The starting design is an 85-residue, three-helix minibinder that lies across several strands and loops of its target, a TfoX/Sxy family protein from Actinomycetota.

Target sequence: MTAQTPQEALARRIRRVLAGRQTREVSMFGGLSFMVDESLAVAARRDGSLLVRVDPAERDEVMQRPGAGPALMKSGRAMGDGWLAVAPDAVVDDDAVGFWVDVGLAARPQ

Starting design: MSRREKIAEILRELRRLIRAAERSYSGPRPKKLLRQALNKLDLLEVAFLEDVDDEEDEEEIERQFEKIKRRVERLLRRRRRRRRR

Predicted complex (target, then binder):
């Protein structure tokens, strides 16, 4: 059997955390985005890192947590201050994923 | 389908949503259409992290993305200003 990719492993954790919610997954250009109630909350990247929507006013506070950092494009340019990335080794269990999913859910536009 | 073709499809759909929102200027749906456009812009932004290998393509794509994003934001601001009146 083919080994599970880091992205696939993270996606399984996200699905468990989102169980019972109305969700839709969108795969595009290798990224896997999780839409909750028609708004993007989080995405699983190919390398197993988690991309998270964040309230810009709370970004600096939540970015102090282990593994959190700026969401960077390959060019080195940052996405806007409404995003952050969480390293793969900081999202290996459901509790950690659950925390970041909650951050992403709270940051969505109402 | 190539990356350029997929991006062109998404940009075409974004422009369609924006035009529909502009046509419904006084109707009940322009805010909903602009929210749909924001969701697609978010998806496109996520996708750019994974699959933009050509430096020239990246800059052009970023320019088009920023232009569309600013237009959606302007249209949403106009909705808020009308409420303040």
């Amino acid at each position: 059997m083919t080994a599970q990719t880091p992205q696939e492993a993270l996606a399984r954790r996200i699905r468990r955390v989102l169980a019972g919610r109305q969700t839709r997954e969108v795969s595009m250009f290798g990224g896997l985005s999780f839409m909750v109630d028609e708004s993007l909350a989080v995405a699983a990247r190919r390398d197993g890192s988690l991309l998270v929507r964040v309230d810009p006013a709370e970004r600096d506070e939540v970015m102090q947590r282990p593994g959190a950092g700026p969401a960077l494009m390959k060019s080195g340019r940052a996405m806007g201050d409404g995003w952050l990335a969480v390293a793969p080794d900081a999202v290996v269990d459901d509790d950690a994923v659950g925390f970041w999913v909650d951050v992403g859910l709270a940051a969505r536009p109402q | 389908m190539s990356r350029r073709e997929k991006i062109a499809e998404i940009l075409r759909e974004l422009r369609r949503l924006i035009r529909a929102a502009e046509r419904s200027y006084s109707g009940p749906r322009p805010k909903k259409l602009l929210r749909q456009a924001l969701n697609k812009l978010d998806l496109l932004e996520v996708a750019f992290l994974e699959d933009v290998d050509d430096e020239e393509d990246e800059e052009e794509i970023e320019r088009q993305f920023e232009k569309i994003k600013r237009r959606v934001e302007r249209l949403l601001r106009r909705r808020r200003r009308r409420r303040r009146r």

All structures and binding outcomes described here are computed, and none is measured.

Helix 2 supplies most of the interface. Its Leu43, Val46 and Leu49 cover a largely hydrophobic target surface that includes Met35, Leu40, Leu51, Met79 and Trp83, and its Glu45 hydrogen-bonds to that tryptophan. Helix 1 rests against target Phe29, while glutamates on helix 3 reach target Ser75 and Arg77.

## Mutant 1: L49I

The helix 2 swap L49I is predicted to be neutral. Isoleucine keeps the leucine's contacts with target Arg45, Leu51 and Met79 but gives up Leu72 and Met73, at no evident cost in this setting. The starting design remains the incumbent, the best design so far.

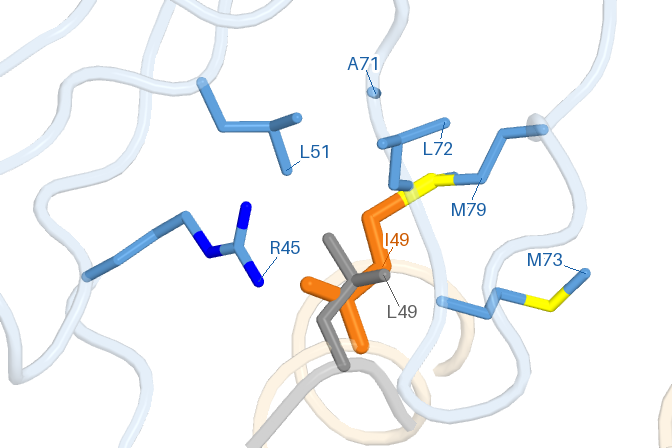
L49I beside target Arg45, Leu51 and Met79, with the old side chain gray, the new one orange and target residues blue. Only one of the repeated predictions is pictured each time, with dashes for its possible hydrogen bonds; some don't hold up in repeat predictions, and the text doesn't count them.

## Mutant 2: D42P and E58R

With D42P and E58R, predicted affinity falls sharply, and the binder cannot be placed reliably. In the incumbent, Asp42 forms a salt bridge with target Arg53, and Glu58 hydrogen-bonds to target Ser75. Proline lacks a backbone amide hydrogen and may distort helix 2, though the charge reversal on helix 3 could also contribute.

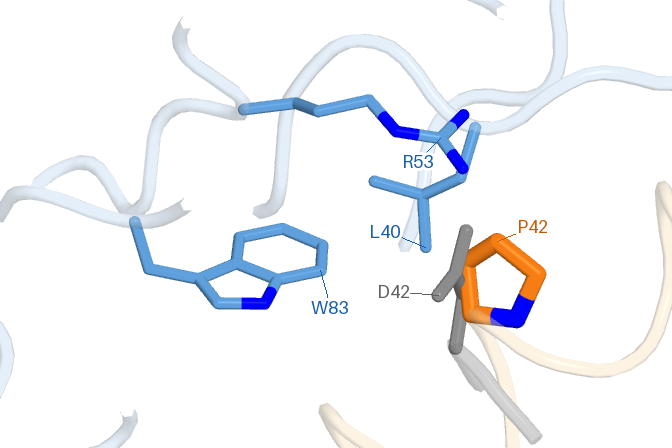
D42P with target Leu40, Arg53 and Trp83.

## Mutant 3: E58A

E58A leaves predicted affinity about the same, and the incumbent stays. Alanine cannot make the glutamate's hydrogen bond to target Ser75 and finds no other lasting partner, which suggests that this helix 3 bond is dispensable.

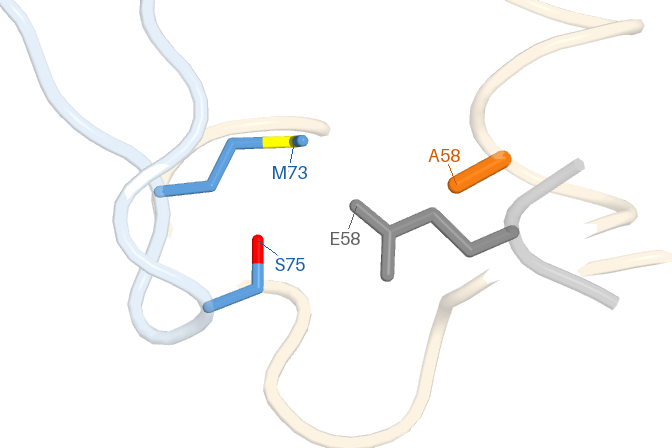
E58A near target Met73 and Ser75.

## Mutant 4: R29L and D42L

The mutant carrying R29L and D42L comes out ahead in the prediction and becomes the incumbent. On helix 2, Asp42 touches target Leu40 and Trp83 and pairs with Arg53; its replacement lies against Arg53 and Trp83. Nonpolar packing beside the tryptophan may be worth more than the salt bridge, and leucine also favors a helix. Binder loop position 29 stays off the target, but an indirect contribution cannot be excluded.

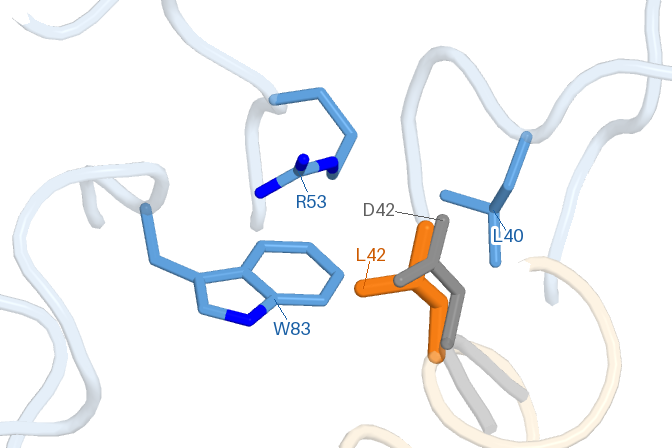
D42L with target Leu40, Arg53 and Trp83.

## Mutant 5: K6V and A47Y

Together, K6V and A47Y are predicted to impair binding severely, leaving no dependable model of the complex. Binder Lys6 on helix 1 and Ala47 on helix 2 both originally touch target Phe29. Tyrosine may be too large for the alanine's space, or valine may serve helix 1 poorly.

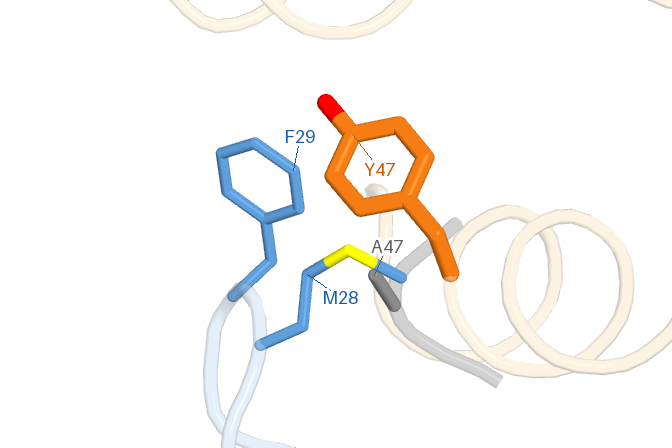
A47Y beside target Met28 and Phe29.

## Mutant 6: V46I and F48V

Pairing V46I with F48V on helix 2 is predicted to weaken binding. Binder Ile46 retains target Leu51 and Trp83 but loses Gly31 and Ala43, while the shorter side chain at binder position 48 no longer reaches target Met73. Losing that aromatic contact with methionine is a plausible cost, although the swaps are not separated.

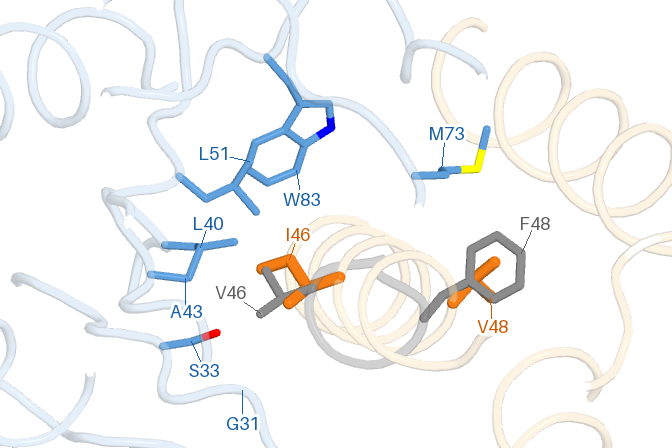
V46I and F48V among target Gly31, Ala43, Leu51, Met73 and Trp83.

## Mutant 7: E50N

Predicted affinity rises with E50N, which joins the incumbent. In the loop after helix 2, Glu50 makes a salt bridge with target Arg45, bonds to the backbone of Arg46 and touches Gly30 and Gly31. Asparagine keeps only packing against Arg45, while binder Leu49 gains target Trp83. The smaller, neutral residue may let helix 2 settle better, or avoid the cost of stripping water from a charge.

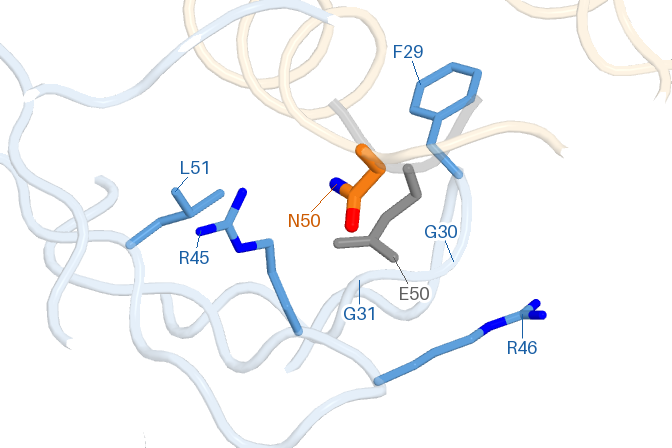
E50N with target Gly30, Gly31, Arg45 and Arg46.

## Mutant 8: L43F and E59R

The combination of L43F and E59R comes out far behind in the prediction. Binder Leu43 now only grazes the target, whereas phenylalanine presses on target Val26, Met28, Ser33, Met35 and Leu40. However, binder Lys6 and Ile10 lose target Phe29, so the ring may gain its contacts at the expense of helix 1. Position 59 on helix 3 has no lasting contact either way, though its reversed charge could matter.

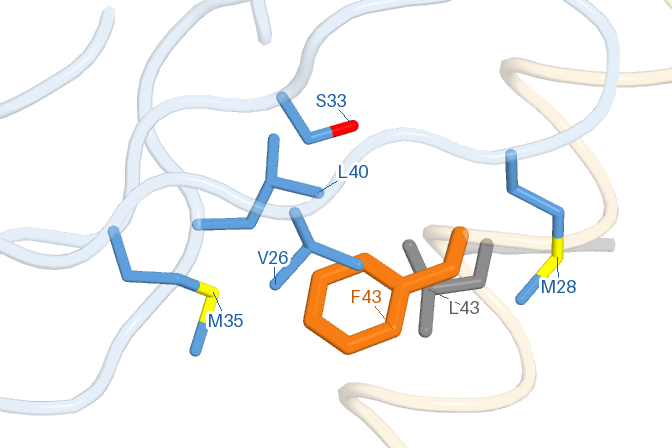
L43F among target Val26, Met28, Ser33, Met35 and Leu40.

## Mutant 9: I7V and E73D

I7V with E73D is predicted to be deleterious. On helix 1, valine touches target Phe29 as isoleucine does, and binder position 73 on helix 3 remains out of contact. The contacts do not explain the decline.

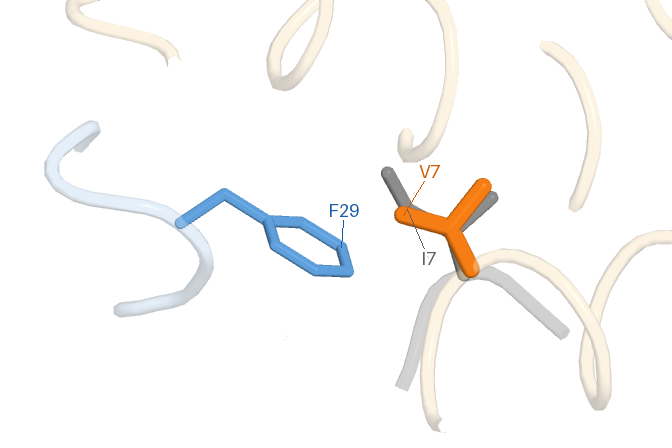
I7V beside target Phe29.

## Mutant 10: L43I and L49Q

Predicted affinity falls steeply with L43I and L49Q. Binder Ile43 meets target Val26, Met28 and Met35. Binder Gln49 hydrogen-bonds to target Arg45 and the backbone of Leu72, but lacks the leucine's contacts with Ala71 and Trp83. Those bonds may not repay placing a polar amide in a hydrophobic site, though either swap could be responsible.

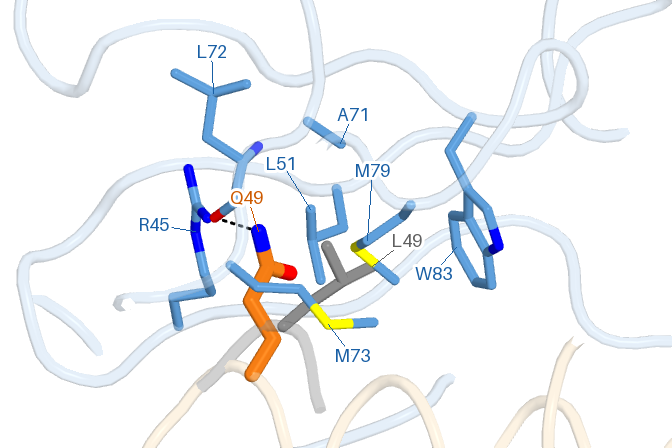
L49Q with target Arg45, Ala71, Leu72 and Trp83.

## Mutant 11: E45K and L49F

E45K and L49F are together predicted to weaken binding greatly. Binder Lys45 trades the glutamate's packing and its hydrogen bond to target Trp83 for a bond to the backbone of target Met79. Of the leucine's partners, binder Phe49 keeps only Met79. Both swaps appear to loosen helix 2 around the tryptophan.

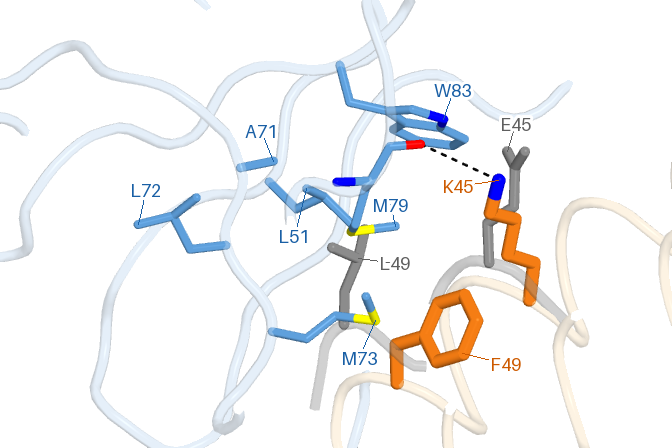
L49F and E45K near target Leu51, Met79 and Trp83.

## Mutant 12: L49I

Made on the current incumbent, L49I is predicted to be strongly deleterious. Isoleucine loses target Ala71 and Trp83, along with the backbone hydrogen bond to target Arg45. Leucine has none of these in the starting design, where the same swap is neutral. Side-chain shape seems to matter more once this residue is more fully engaged.

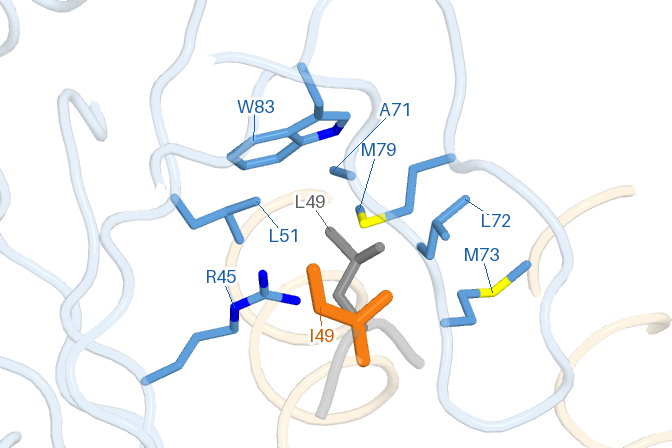
L49I among target Arg45, Leu51, Ala71 and Trp83.

## Mutant 13: K6Y and F48S

K6Y plus F48S comes out far behind in the prediction. Binder Tyr6 loses the lysine's contact with target Phe29, and Ser48 merely brushes target Met79 where phenylalanine rests on Met73. The binder shifts, and its Ile7 and Ile10 also leave Phe29, suggesting that one or both original residues help set its orientation.

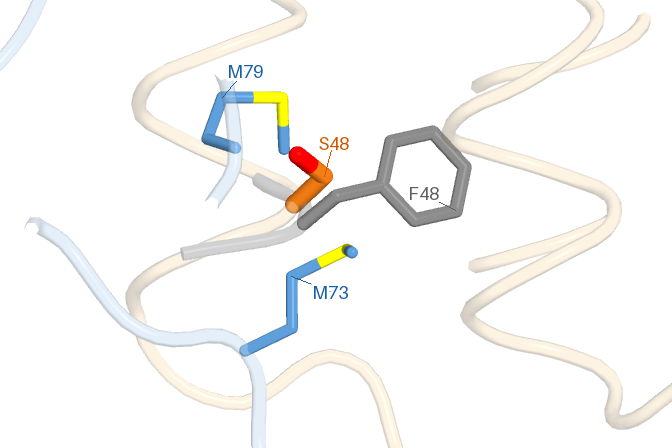
F48S beside target Met73 and Met79.

## Mutant 14: L43W and E45W

The double swap L43W and E45W is predicted to impair binding heavily, and no trustworthy placement emerges. Two bulky rings on helix 2 may overcrowd the interface, and E45W also removes the carboxylate that accepts a hydrogen bond from target Trp83.

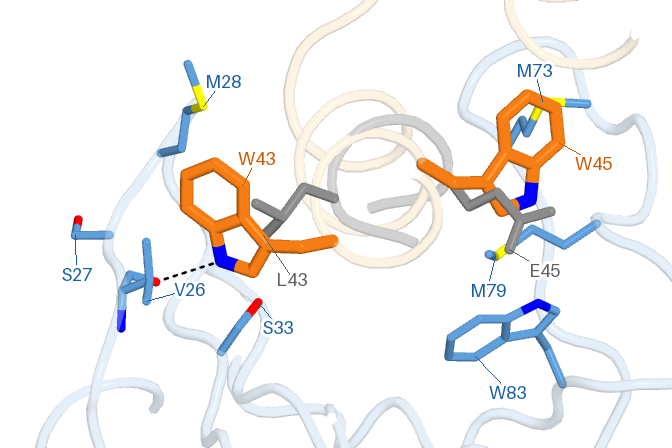
L43W and E45W with target Val26, Met28, Met79 and Trp83.

## Mutant 15: I7F and L49F

With I7F and L49F, predicted affinity falls by a wide margin. The binder moves, its Phe7 fails to keep target Phe29, and its Phe49 holds only target Met73. As in mutant 11, the ring seems unable to occupy the leucine's site, although it is again accompanied by a second swap.

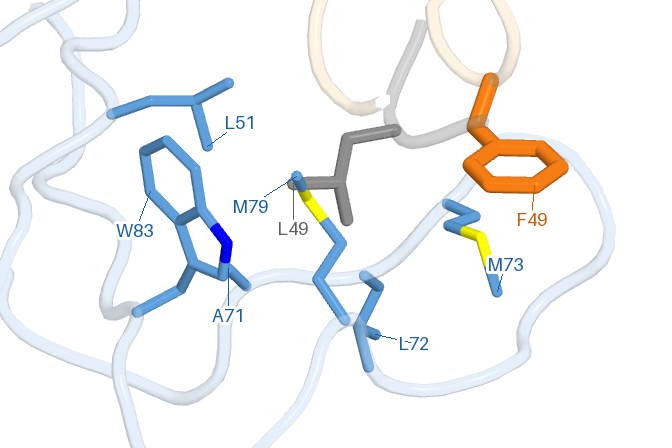
L49F among target Leu51, Leu72, Met73 and Trp83.

## Mutant 16: N39L and V46I

N39L and V46I, both on helix 2, are predicted to strengthen binding, and this mutant becomes the incumbent. Binder Leu39 gives up the asparagine's contact with target Met35 and its bond to the backbone of Glu38. Where binder Val46 touches only target Trp83, isoleucine also reaches Met28 and Leu40, and binder Glu59 gains a salt bridge to target Arg77.

The extra carbon at binder position 46 may fill a hydrophobic gap. Because V46I also appears in the unfavorable mutant 6, any benefit could depend on the surrounding sequence, or be masked there by F48V.

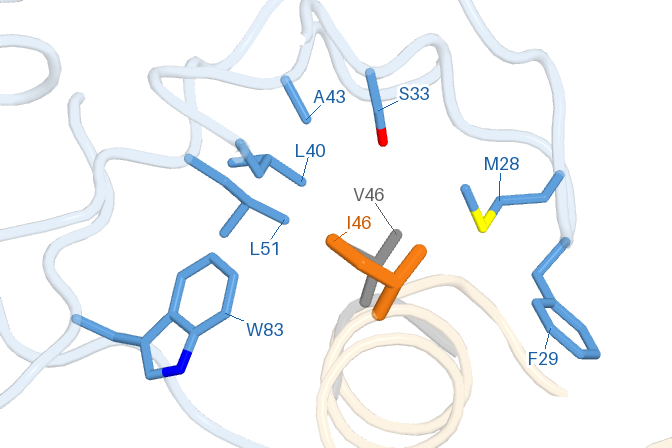
V46I with target Met28, Leu40 and Trp83.

## Mutant 17: R35V

R35V is predicted to be highly deleterious, and no reliable bound arrangement results. Binder Arg35 only skims target Glu38, so contacts do little to explain the effect. Valine's weaker preference for helices may unsettle helix 2.

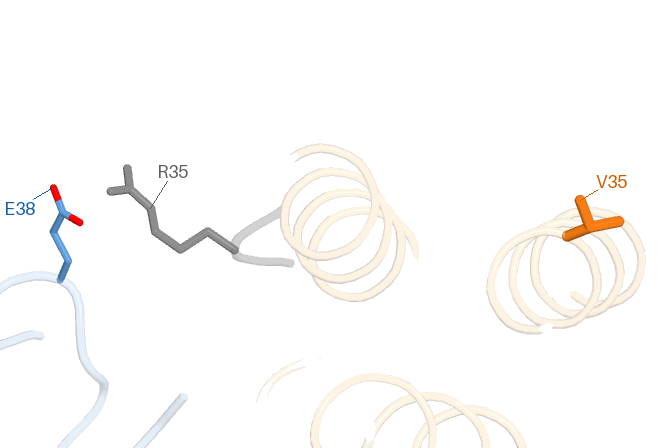
R35V near target Glu38, with the mutant laid onto the earlier design's pose.

## The final design

Mutant 16 is the overall best and comes out far ahead of the starting design in the prediction. It carries R29L, N39L, D42L, V46I and E50N.

Final sequence: MSRREKIAEILRELRRLIRAAERSYSGPLPKKLLRQALLKLLLLEIAFLNDVDDEEDEEEIERQFEKIKRRVERLLRRRRRRRRR

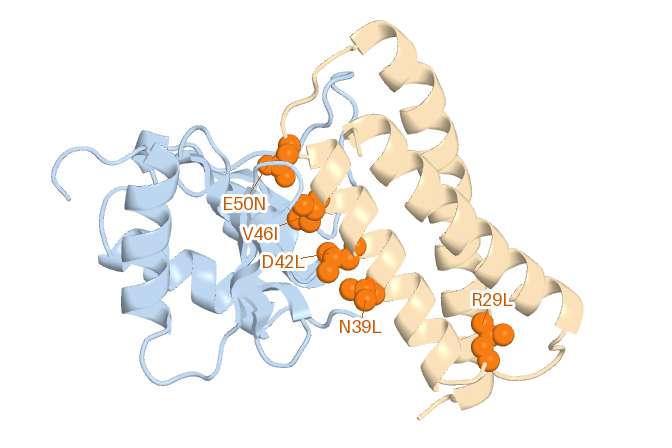
The final complex, with the target pale blue, the binder pale orange and side chains that differ from the start as orange spheres.

## What the target wants from a binder

The predictions favor a helix that lays medium-sized aliphatic side chains around target Trp83. Binder Leu42 and Ile46 cover that ring and target Leu40, while binder Leu49 spans target Leu51, Ala71, Leu72, Met79 and Trp83. The evidence for exact shape is clearest at binder position 49, where even isoleucine is costly once the leucine is fully seated.

Around this core, the predictions prefer asparagine to glutamate at binder position 50, despite the lost salt bridge. Paired swaps give less certain support for keeping binder Glu45 as a hydrogen-bond acceptor for target Trp83, Phe48 against target Met73, and Lys6, Ile10 and a small Ala47 around target Phe29. On helix 3, Glu59, Glu62 and Glu66 pair with target Arg77, though their individual value is untested.

The changes to avoid, judged mostly from double mutants, are aromatic bulk at binder positions 43, 47 and 49, a polar residue at 49, a short one at 48, proline at 42 and valine at 35.